Interviewer: The target is the pre-rRNA-processing protein PNO1: MALIRLDDLFFETFETKDVRTLHGDNLSRAIGRIVGKDGRTRHAIENASRTRIVVADCKIHILGGFANIRIARDAICSLILGASPGKVYTKLRTIASRQKERF

The starting nanobody is: QVQLQESGGGLVMTGGSLRLSCAVSGRTSSIFAYAWFRQAPGKEREFVSGMIVIRDFTYSADSVKDRFTISRDKTKNTVYLQMNSLKPEDTAVYYCAAQSARRISGRLFGGDMDYWGQGTQVTVSS

The predicted pose of the binder on its target:
Amino acid sequence: MALIRLDDLFFETFETKDVRTLHGDNLSRAIGRIVGKDGRTRHAIENASRTRIVVADCKIHILGGFANIRIARDAICSLILGASPGKVYTKLRTIASRQKERF
Amino acid sequence: QVQLQESGGGLVMTGGSLRLSCAVSGRTSSIFAYAWFRQAPGKEREFVSGMIVIRDFTYSADSVKDRFTISRDKTKNTVYLQMNSLKPEDTAVYYCAAQSARRISGRLFGGDMDYWGQGTQVTVSS
Repeated sequence: MALIRLDDLFFETFETKDVRTLHGDNLSRAIGRIVGKDGRTRHAIENASRTRIVVADCKIHILGGFANIRIARDAICSLILGASPGKVYTKLRTIASRQKERF
Repeated sequence: QVQLQESGGGLVMTGGSLRLSCAVSGRTSSIFAYAWFRQAPGKEREFVSGMIVIRDFTYSADSVKDRFTISRDKTKNTVYLQMNSLKPEDTAVYYCAAQSARRISGRLFGGDMDYWGQGTQVTVSS
């Protein structure tokens, strides 16, 4: 989040149930996919979208610029809906490449 | 439902240090973020430093980022502002503020935080 001004810093919160109804072990597995081993998945999303992600009590908080929050939200929602981390990483690489190409 | 009480303000010399405390009581489990704001006479209230409760994320205004540090002691339910290398322009009333997790979106550390303390005066003399 380099060079982000306070006026451009936003947050958005949603719950996993807003995307898909999950119970018990399925909910735990969805949270596990979002975070990943040693936080790797969350860190990959944060870096690609230039956001910070907080997961607590089935709530997901995303901090960052308004447009960047949308990128992170879409990645997280895909994981909740069952997409593999590999598919999510491929999409994030494409988005990151396009942002770099614009400059 | 959440009460914030600041303390630790006072008179200090230029170059000195001071630590402000914010005692937090009430239903604190719903608090997402804490912040310090300040207001000098004749000026608008401005953001100083803030933190997210669950994660090690802090953010400070450029004017104070190498001098002021926000922290929290969970055991005491107290939020601190450590102020070092104080300057006369730091003279202001300092307010502790808190943001509830019930709000689902908006500006982070905006002037419309959910809970506010009464303020504590800090005066930095030459």

Designer: All structures and outcomes here are computed predictions, not binding measurements.

Interviewer: Numbering each chain sequentially, what happens on changing the binder's arginine 107 to tryptophan?

Designer: Predicted affinity is lower. Arg107, in CDR3, lies against target Asp7 and Phe10 and hydrogen-bonds to the Asp7 backbone. Tryptophan may be unable to reproduce that bond, but the mutant has no reliable pose to inspect.

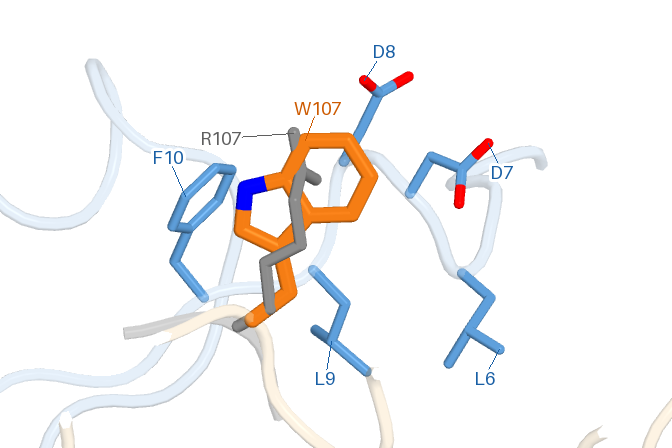
Arginine 107 to tryptophan, laid onto the earlier pose near target Asp7 and Phe10, with the old side chain gray, the new one orange and target residues blue. Throughout, dashed lines are the polar contacts of just the one model drawn; the text follows the consensus of the predictions, so the two can differ.

Interviewer: And arginine 107 to phenylalanine?

Designer: The calculation disfavors it too. Its placement is uncertain, but phenylalanine has no side-chain hydrogen bond donor, so a ring seems a poor exchange for arginine's polar reach.

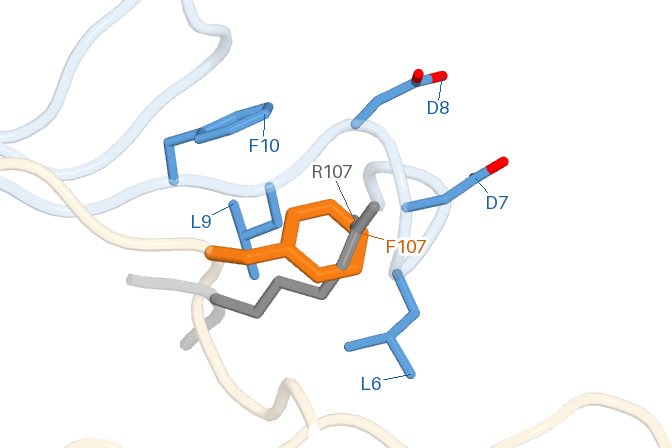
Arginine 107 to phenylalanine, beside target Asp7 and Phe10.

Interviewer: What about the next CDR3 position, leucine 108 to lysine?

Designer: That is expected to hurt. Leu108 forms a backbone hydrogen bond with target Leu9 and nestles against Leu9, Phe11 and Leu63. No dependable pose emerges for lysine, whose charge probably suits this greasy patch badly.

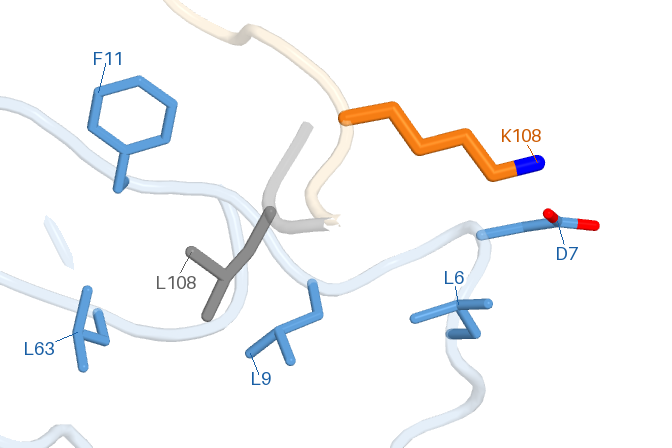
Leucine 108 to lysine, laid onto the earlier pose near target Leu9, Phe11 and Leu63.

Interviewer: How does phenylalanine 109 to tyrosine fare?

Designer: It is expected to be a weaker binder. Phe109, in CDR3, rests on target Leu6. An added hydroxyl may be unwelcome at this nonpolar contact, though the mutant cannot be placed with confidence.

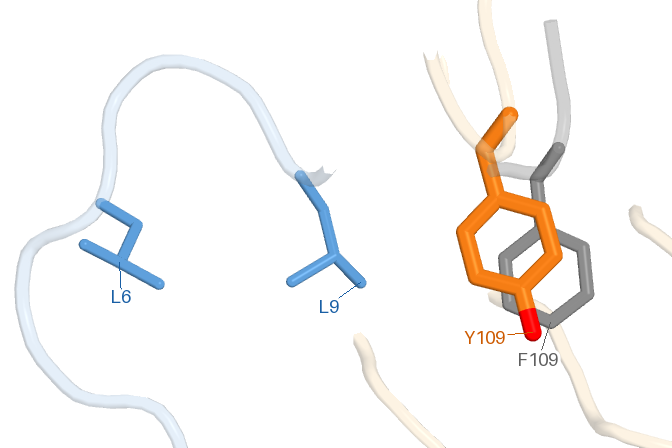
Phenylalanine 109 to tyrosine, with target Leu6 and Leu9.

Interviewer: And in CDR1, phenylalanine 32 to tyrosine?

Designer: Predicted affinity drops. Phe32 meets target His61 and Leu63. The new contacts are unresolved, so I can only infer that the hydroxyl lacks room or a partner.

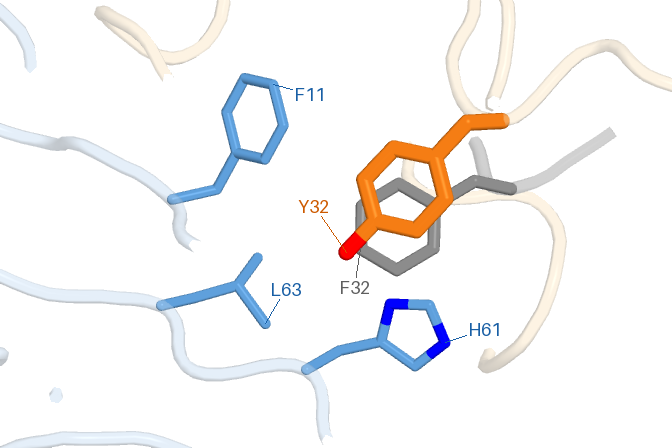
Phenylalanine 32 to tyrosine, near target Phe11, His61 and Leu63.

Interviewer: What does leucine 108 to threonine do?

Designer: It is disfavored, with no trustworthy pose. Threonine is shorter and more polar than leucine. Taken with lysine, it suggests that target Leu9, Phe11 and Leu63 prefer a fully hydrophobic partner.

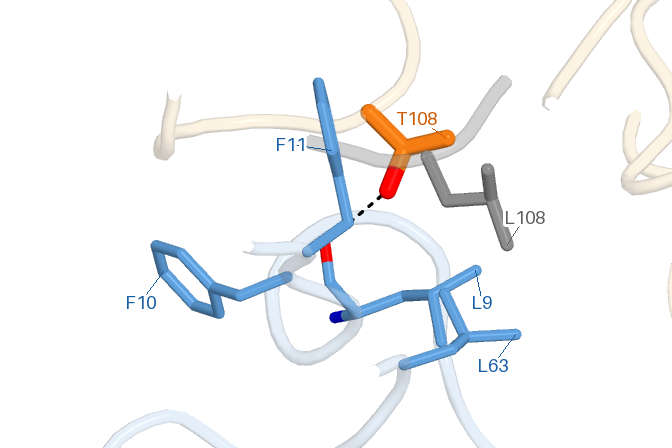
Leucine 108 to threonine, among target Leu9, Phe11 and Leu63.

Interviewer: What about glycine 106 to leucine together with arginine 107 to phenylalanine?

Designer: The pair is expected to hurt, so the starting design remains the running best. Gly106 pairs its backbone with that of target Phe11, and whether this survives is unclear. The phenylalanine substitution is already disfavored alone, so we learn little about the leucine.

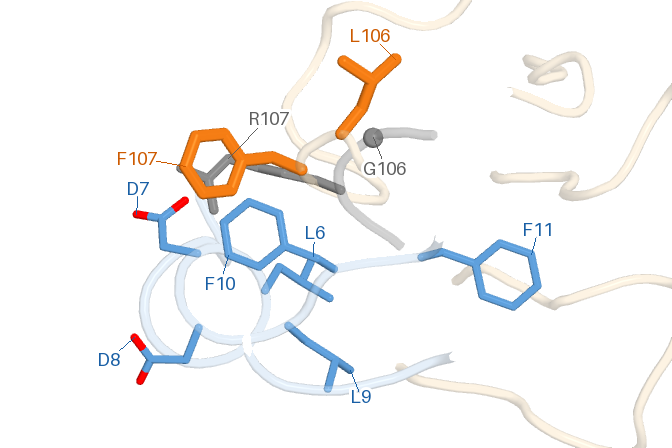
Glycine 106 to leucine and arginine 107 to phenylalanine, along target Leu6 through Phe11.

Interviewer: And serine 105 to proline, also in CDR3?

Designer: Predicted affinity is far higher, and this becomes the running best. Serine only grazes target Phe11 and Glu12, whereas proline sits against Phe10 and Glu12 on the strand and Phe66 and Ile69 on a helix. Its ring plausibly fills that space while stiffening the loop.

Other contacts shift. Binder Phe32, Ile54 and Ala101 now reach target Phe11, His61 and Thr13, respectively. Binder Arg103 leaves target Phe11, and binder Arg55 and Ile104 lose their hydrogen bonds to the target backbone at Ile53 and Thr13.

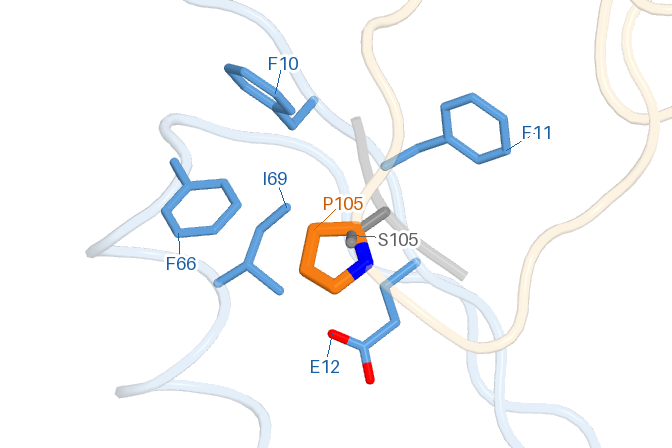
Serine 105 to proline, with the old binder laid onto the new pose near target Phe10, Glu12, Phe66 and Ile69.

Interviewer: What follows from arginine 103 to proline plus leucine 108 to proline?

Designer: This mutant is expected to bind more weakly. Arg103's salt bridge to target Asp18 disappears, leaving a proline that just skims Glu12 and Thr13. Pro108 still touches target Leu9 and Phe11 but loses the backbone bond to Leu9. Binder Phe57 gains contacts with target Leu3, Arg52 and Leu63, apparently without compensating. This pair alone cannot tell us which substitution is responsible.

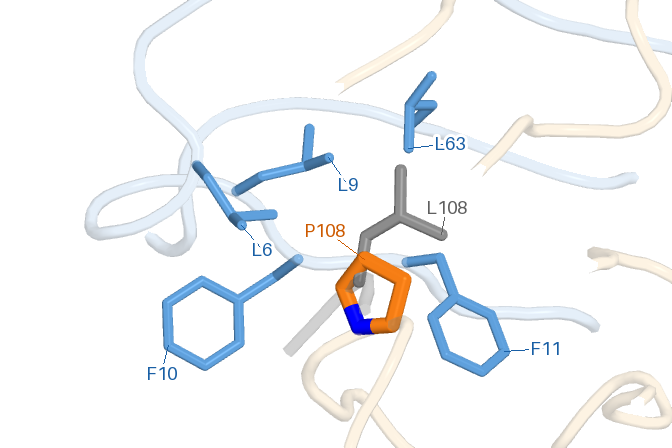
Leucine 108 to proline, near target Leu9, Phe11 and Leu63.

Interviewer: How about isoleucine 54 to valine with arginine 102 to glycine?

Designer: The calculation disfavors the combination. In CDR2, valine keeps isoleucine's contacts with target Val54 and His61. In CDR3, glycine keeps the backbone bond to target Thr13 but gives up arginine's contact with Phe11. Less buried surface or a looser loop could be the cost.

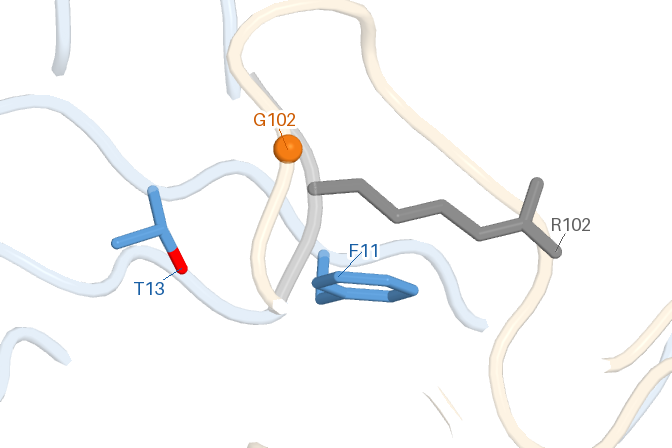
Arginine 102 to glycine, beside target Phe11 and Thr13.

Interviewer: And arginine 55 to isoleucine with glycine 106 to arginine?

Designer: Together they are expected to help, and both join the running best. Arg55, in CDR2, touches target Val54 but sits near the like-charged Arg52. Isoleucine makes only light contact there and removes that charge. Arg106 retains the backbone bond to target Phe11 and also leans against that residue, while binder Arg102 leaves it. Relieved repulsion, new packing or both may account for the gain.

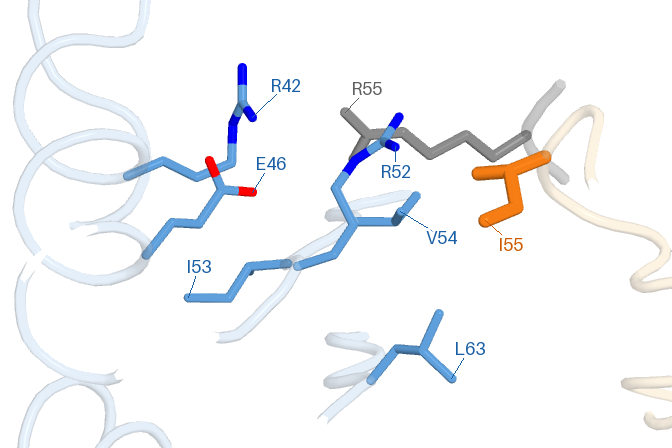
Arginine 55 to isoleucine, near target Arg42, Glu46, Arg52 and Val54.

Interviewer: What does arginine 103 to proline do by itself?

Designer: It is expected to give a stronger binder, and it is carried forward. Going in, Arg103 has a salt bridge to target Asp18 and a backbone bond to Thr13. Proline surrenders both and settles against target Phe14, while binder Phe57 picks up target Met1. I infer that nonpolar contact and a more rigid loop outweigh the polar losses.

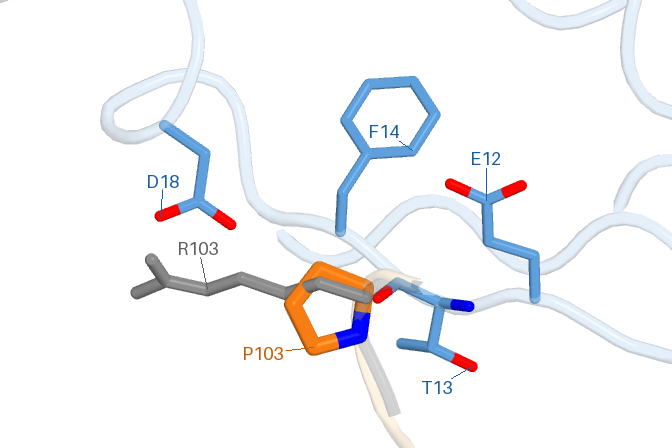
Arginine 103 to proline, with target Thr13, Phe14 and Asp18.

Interviewer: And arginine 102 to glycine alone?

Designer: Predicted affinity is about the same, so Arg102 stays. The bond to target Thr13 runs through the backbone and survives without the side chain. Binder Phe57 and Pro103 lose touch with target Met1 and Phe14 at no evident cost. This casts suspicion on the valine in the earlier pair, although the background has since changed.

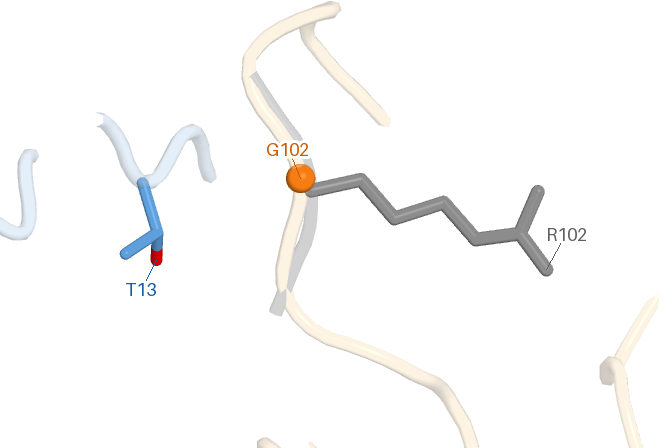
Arginine 102 to glycine, next to target Thr13.

Interviewer: What about serine 100 to tyrosine with arginine 107 to valine?

Designer: That is expected to hurt. At CDR3 position 100, either residue merely brushes target Phe11. Val107 keeps the contact with target Phe10, which binder Pro105 also reaches, but loses the hydrogen bond to the Asp7 backbone. That loss fits the other results at 107, though the tyrosine may contribute.

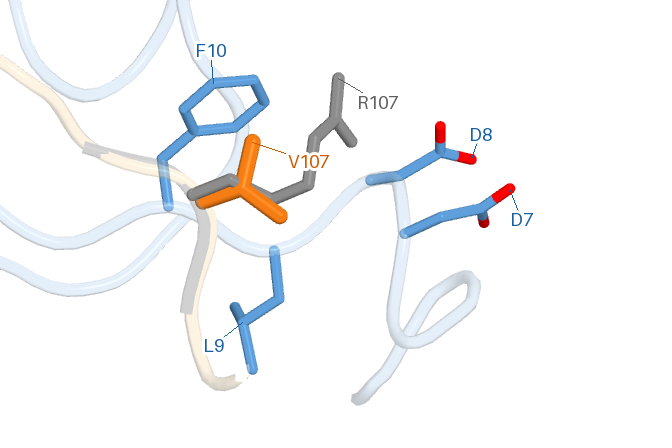
Arginine 107 to valine, beside target Asp7 and Phe10.

Interviewer: How does leucine 108 to proline fare alone?

Designer: Predicted affinity is far lower. Contacts with target Leu9 and Phe11 persist, but the backbone bond to Leu9 goes, and binder Phe32 parts from target His61. Proline has no amide hydrogen to donate and restricts backbone shape, so it probably disrupts the pairing with the target.

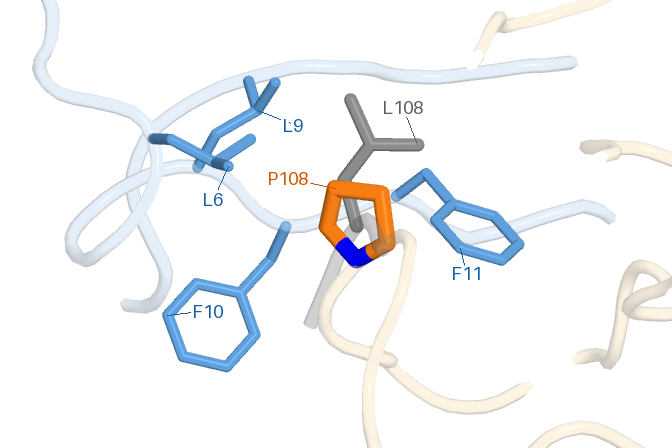
Leucine 108 to proline, with target Leu6, Leu9, Phe10 and Phe11.

Interviewer: And isoleucine 104 to valine?

Designer: The calculation is essentially indifferent, and Ile104 is retained. Both side chains make only glancing contact with target Phe11 and Glu12, so trimming this CDR3 residue presumably removes little.

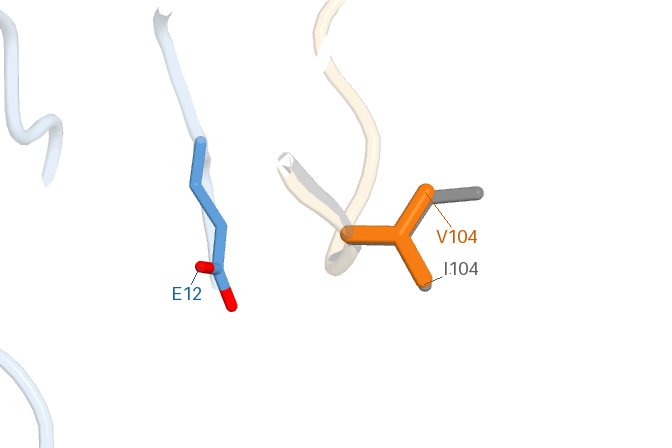
Isoleucine 104 to valine, near target Glu12.

Interviewer: What about phenylalanine 32 to tryptophan with leucine 108 to proline?

Designer: This is expected to be a much weaker binder. Trp32 keeps target Phe11 but loses His61. Pro108 touches target Leu9 without the backbone bond and no longer reaches Phe11. Binder Gln99 and Arg106 also leave Phe11, and framework Phe47 leaves target Leu6. The proline alone carries a large predicted penalty, so tryptophan's share is unknown.

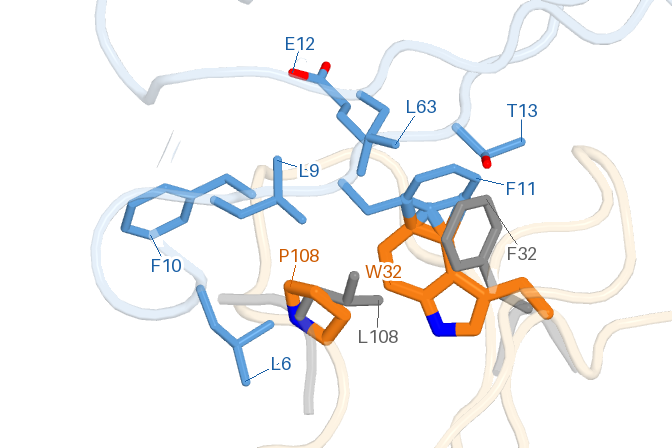
Phenylalanine 32 to tryptophan and leucine 108 to proline, around target Leu9, Phe11 and Leu63.

Interviewer: What does alanine 101 to asparagine do?

Designer: It leaves predicted affinity roughly unchanged and is not adopted. Asparagine preserves this CDR3 position's contact with target Thr13 and adds a hydrogen bond to it. The cost of shedding water may offset that bond, as may the loss of binder Phe57's and Pro103's contacts with target Met1 and Phe14.

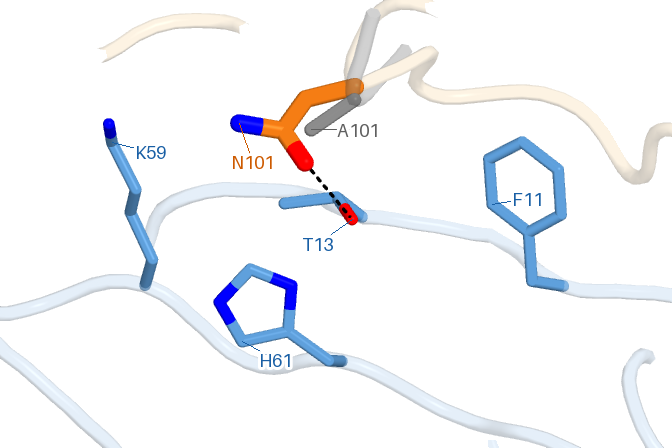
Alanine 101 to asparagine, near target Thr13, Lys59 and His61.

Interviewer: And phenylalanine 32 to glycine?

Designer: It is expected to make little difference, so the running best stands. The ring's contacts with target Phe11 and His61 largely vanish, but among other shifts, binder Ile52 and Ile55 come against Phe11, perhaps compensating. Removing the ring seems easier than adding a hydroxyl to it, though the tyrosine result comes from the starting design.

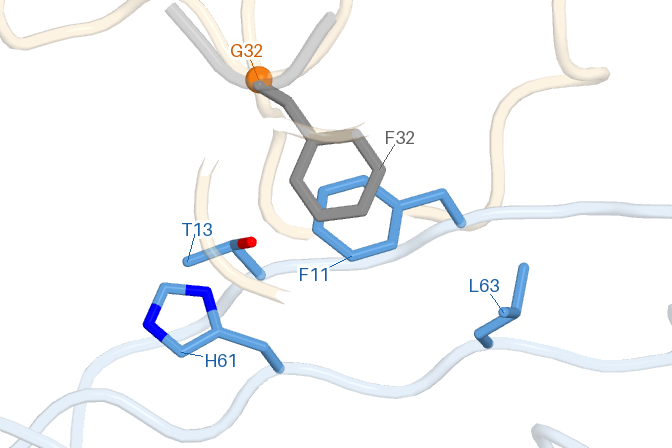
Phenylalanine 32 to glycine, with target Phe11, His61 and Leu63.

Interviewer: Which design comes out best overall?

Designer: It carries arginine 55 to isoleucine, arginine 103 to proline, serine 105 to proline and glycine 106 to arginine. Its predicted affinity is far higher than the starting design's, and its modelled interface is moderately confident.

Its sequence is: QVQLQESGGGLVMTGGSLRLSCAVSGRTSSIFAYAWFRQAPGKEREFVSGMIVIIDFTYSADSVKDRFTISRDKTKNTVYLQMNSLKPEDTAVYYCAAQSARPIPRRLFGGDMDYWGQGTQVTVSS

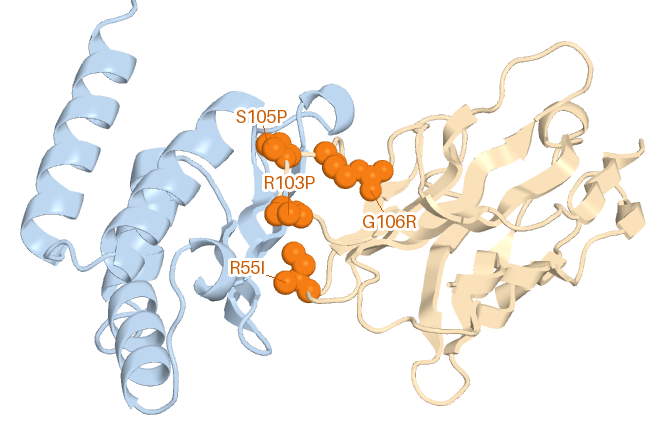
The whole final complex, with the target pale blue, the binder pale orange and side chains that differ from the start as orange spheres.

Interviewer: What does this target want from a binder?

Designer: The predictions favor a CDR3 that runs along the target's strand, with binder positions 102, 106 and 108 making backbone bonds to target Thr13, Phe11 and Leu9. Proline is favored at 105, against target Glu12 and Phe66, and at 103, near Phe14. Position 107 does best with arginine reaching the target's Asp7 backbone, and 108 with leucine against Leu9 and Phe11. Binder Phe47, Tyr59 and Phe109 give target Leu6 aromatic cover, while binder Ile52 and Ile54 supply hydrophobic contact with target Leu63, Val54 and His61. Uncharged Ile55 near target Arg52 and Arg106 against target Phe11 are favored as a pair.

The predictions argue most strongly against proline at 108. They also disfavor polar or charged residues there, aromatic rings at 107, and tyrosine at 32 or 109. Positions 101, 102 and 104 look more forgiving, at least for the substitutions examined.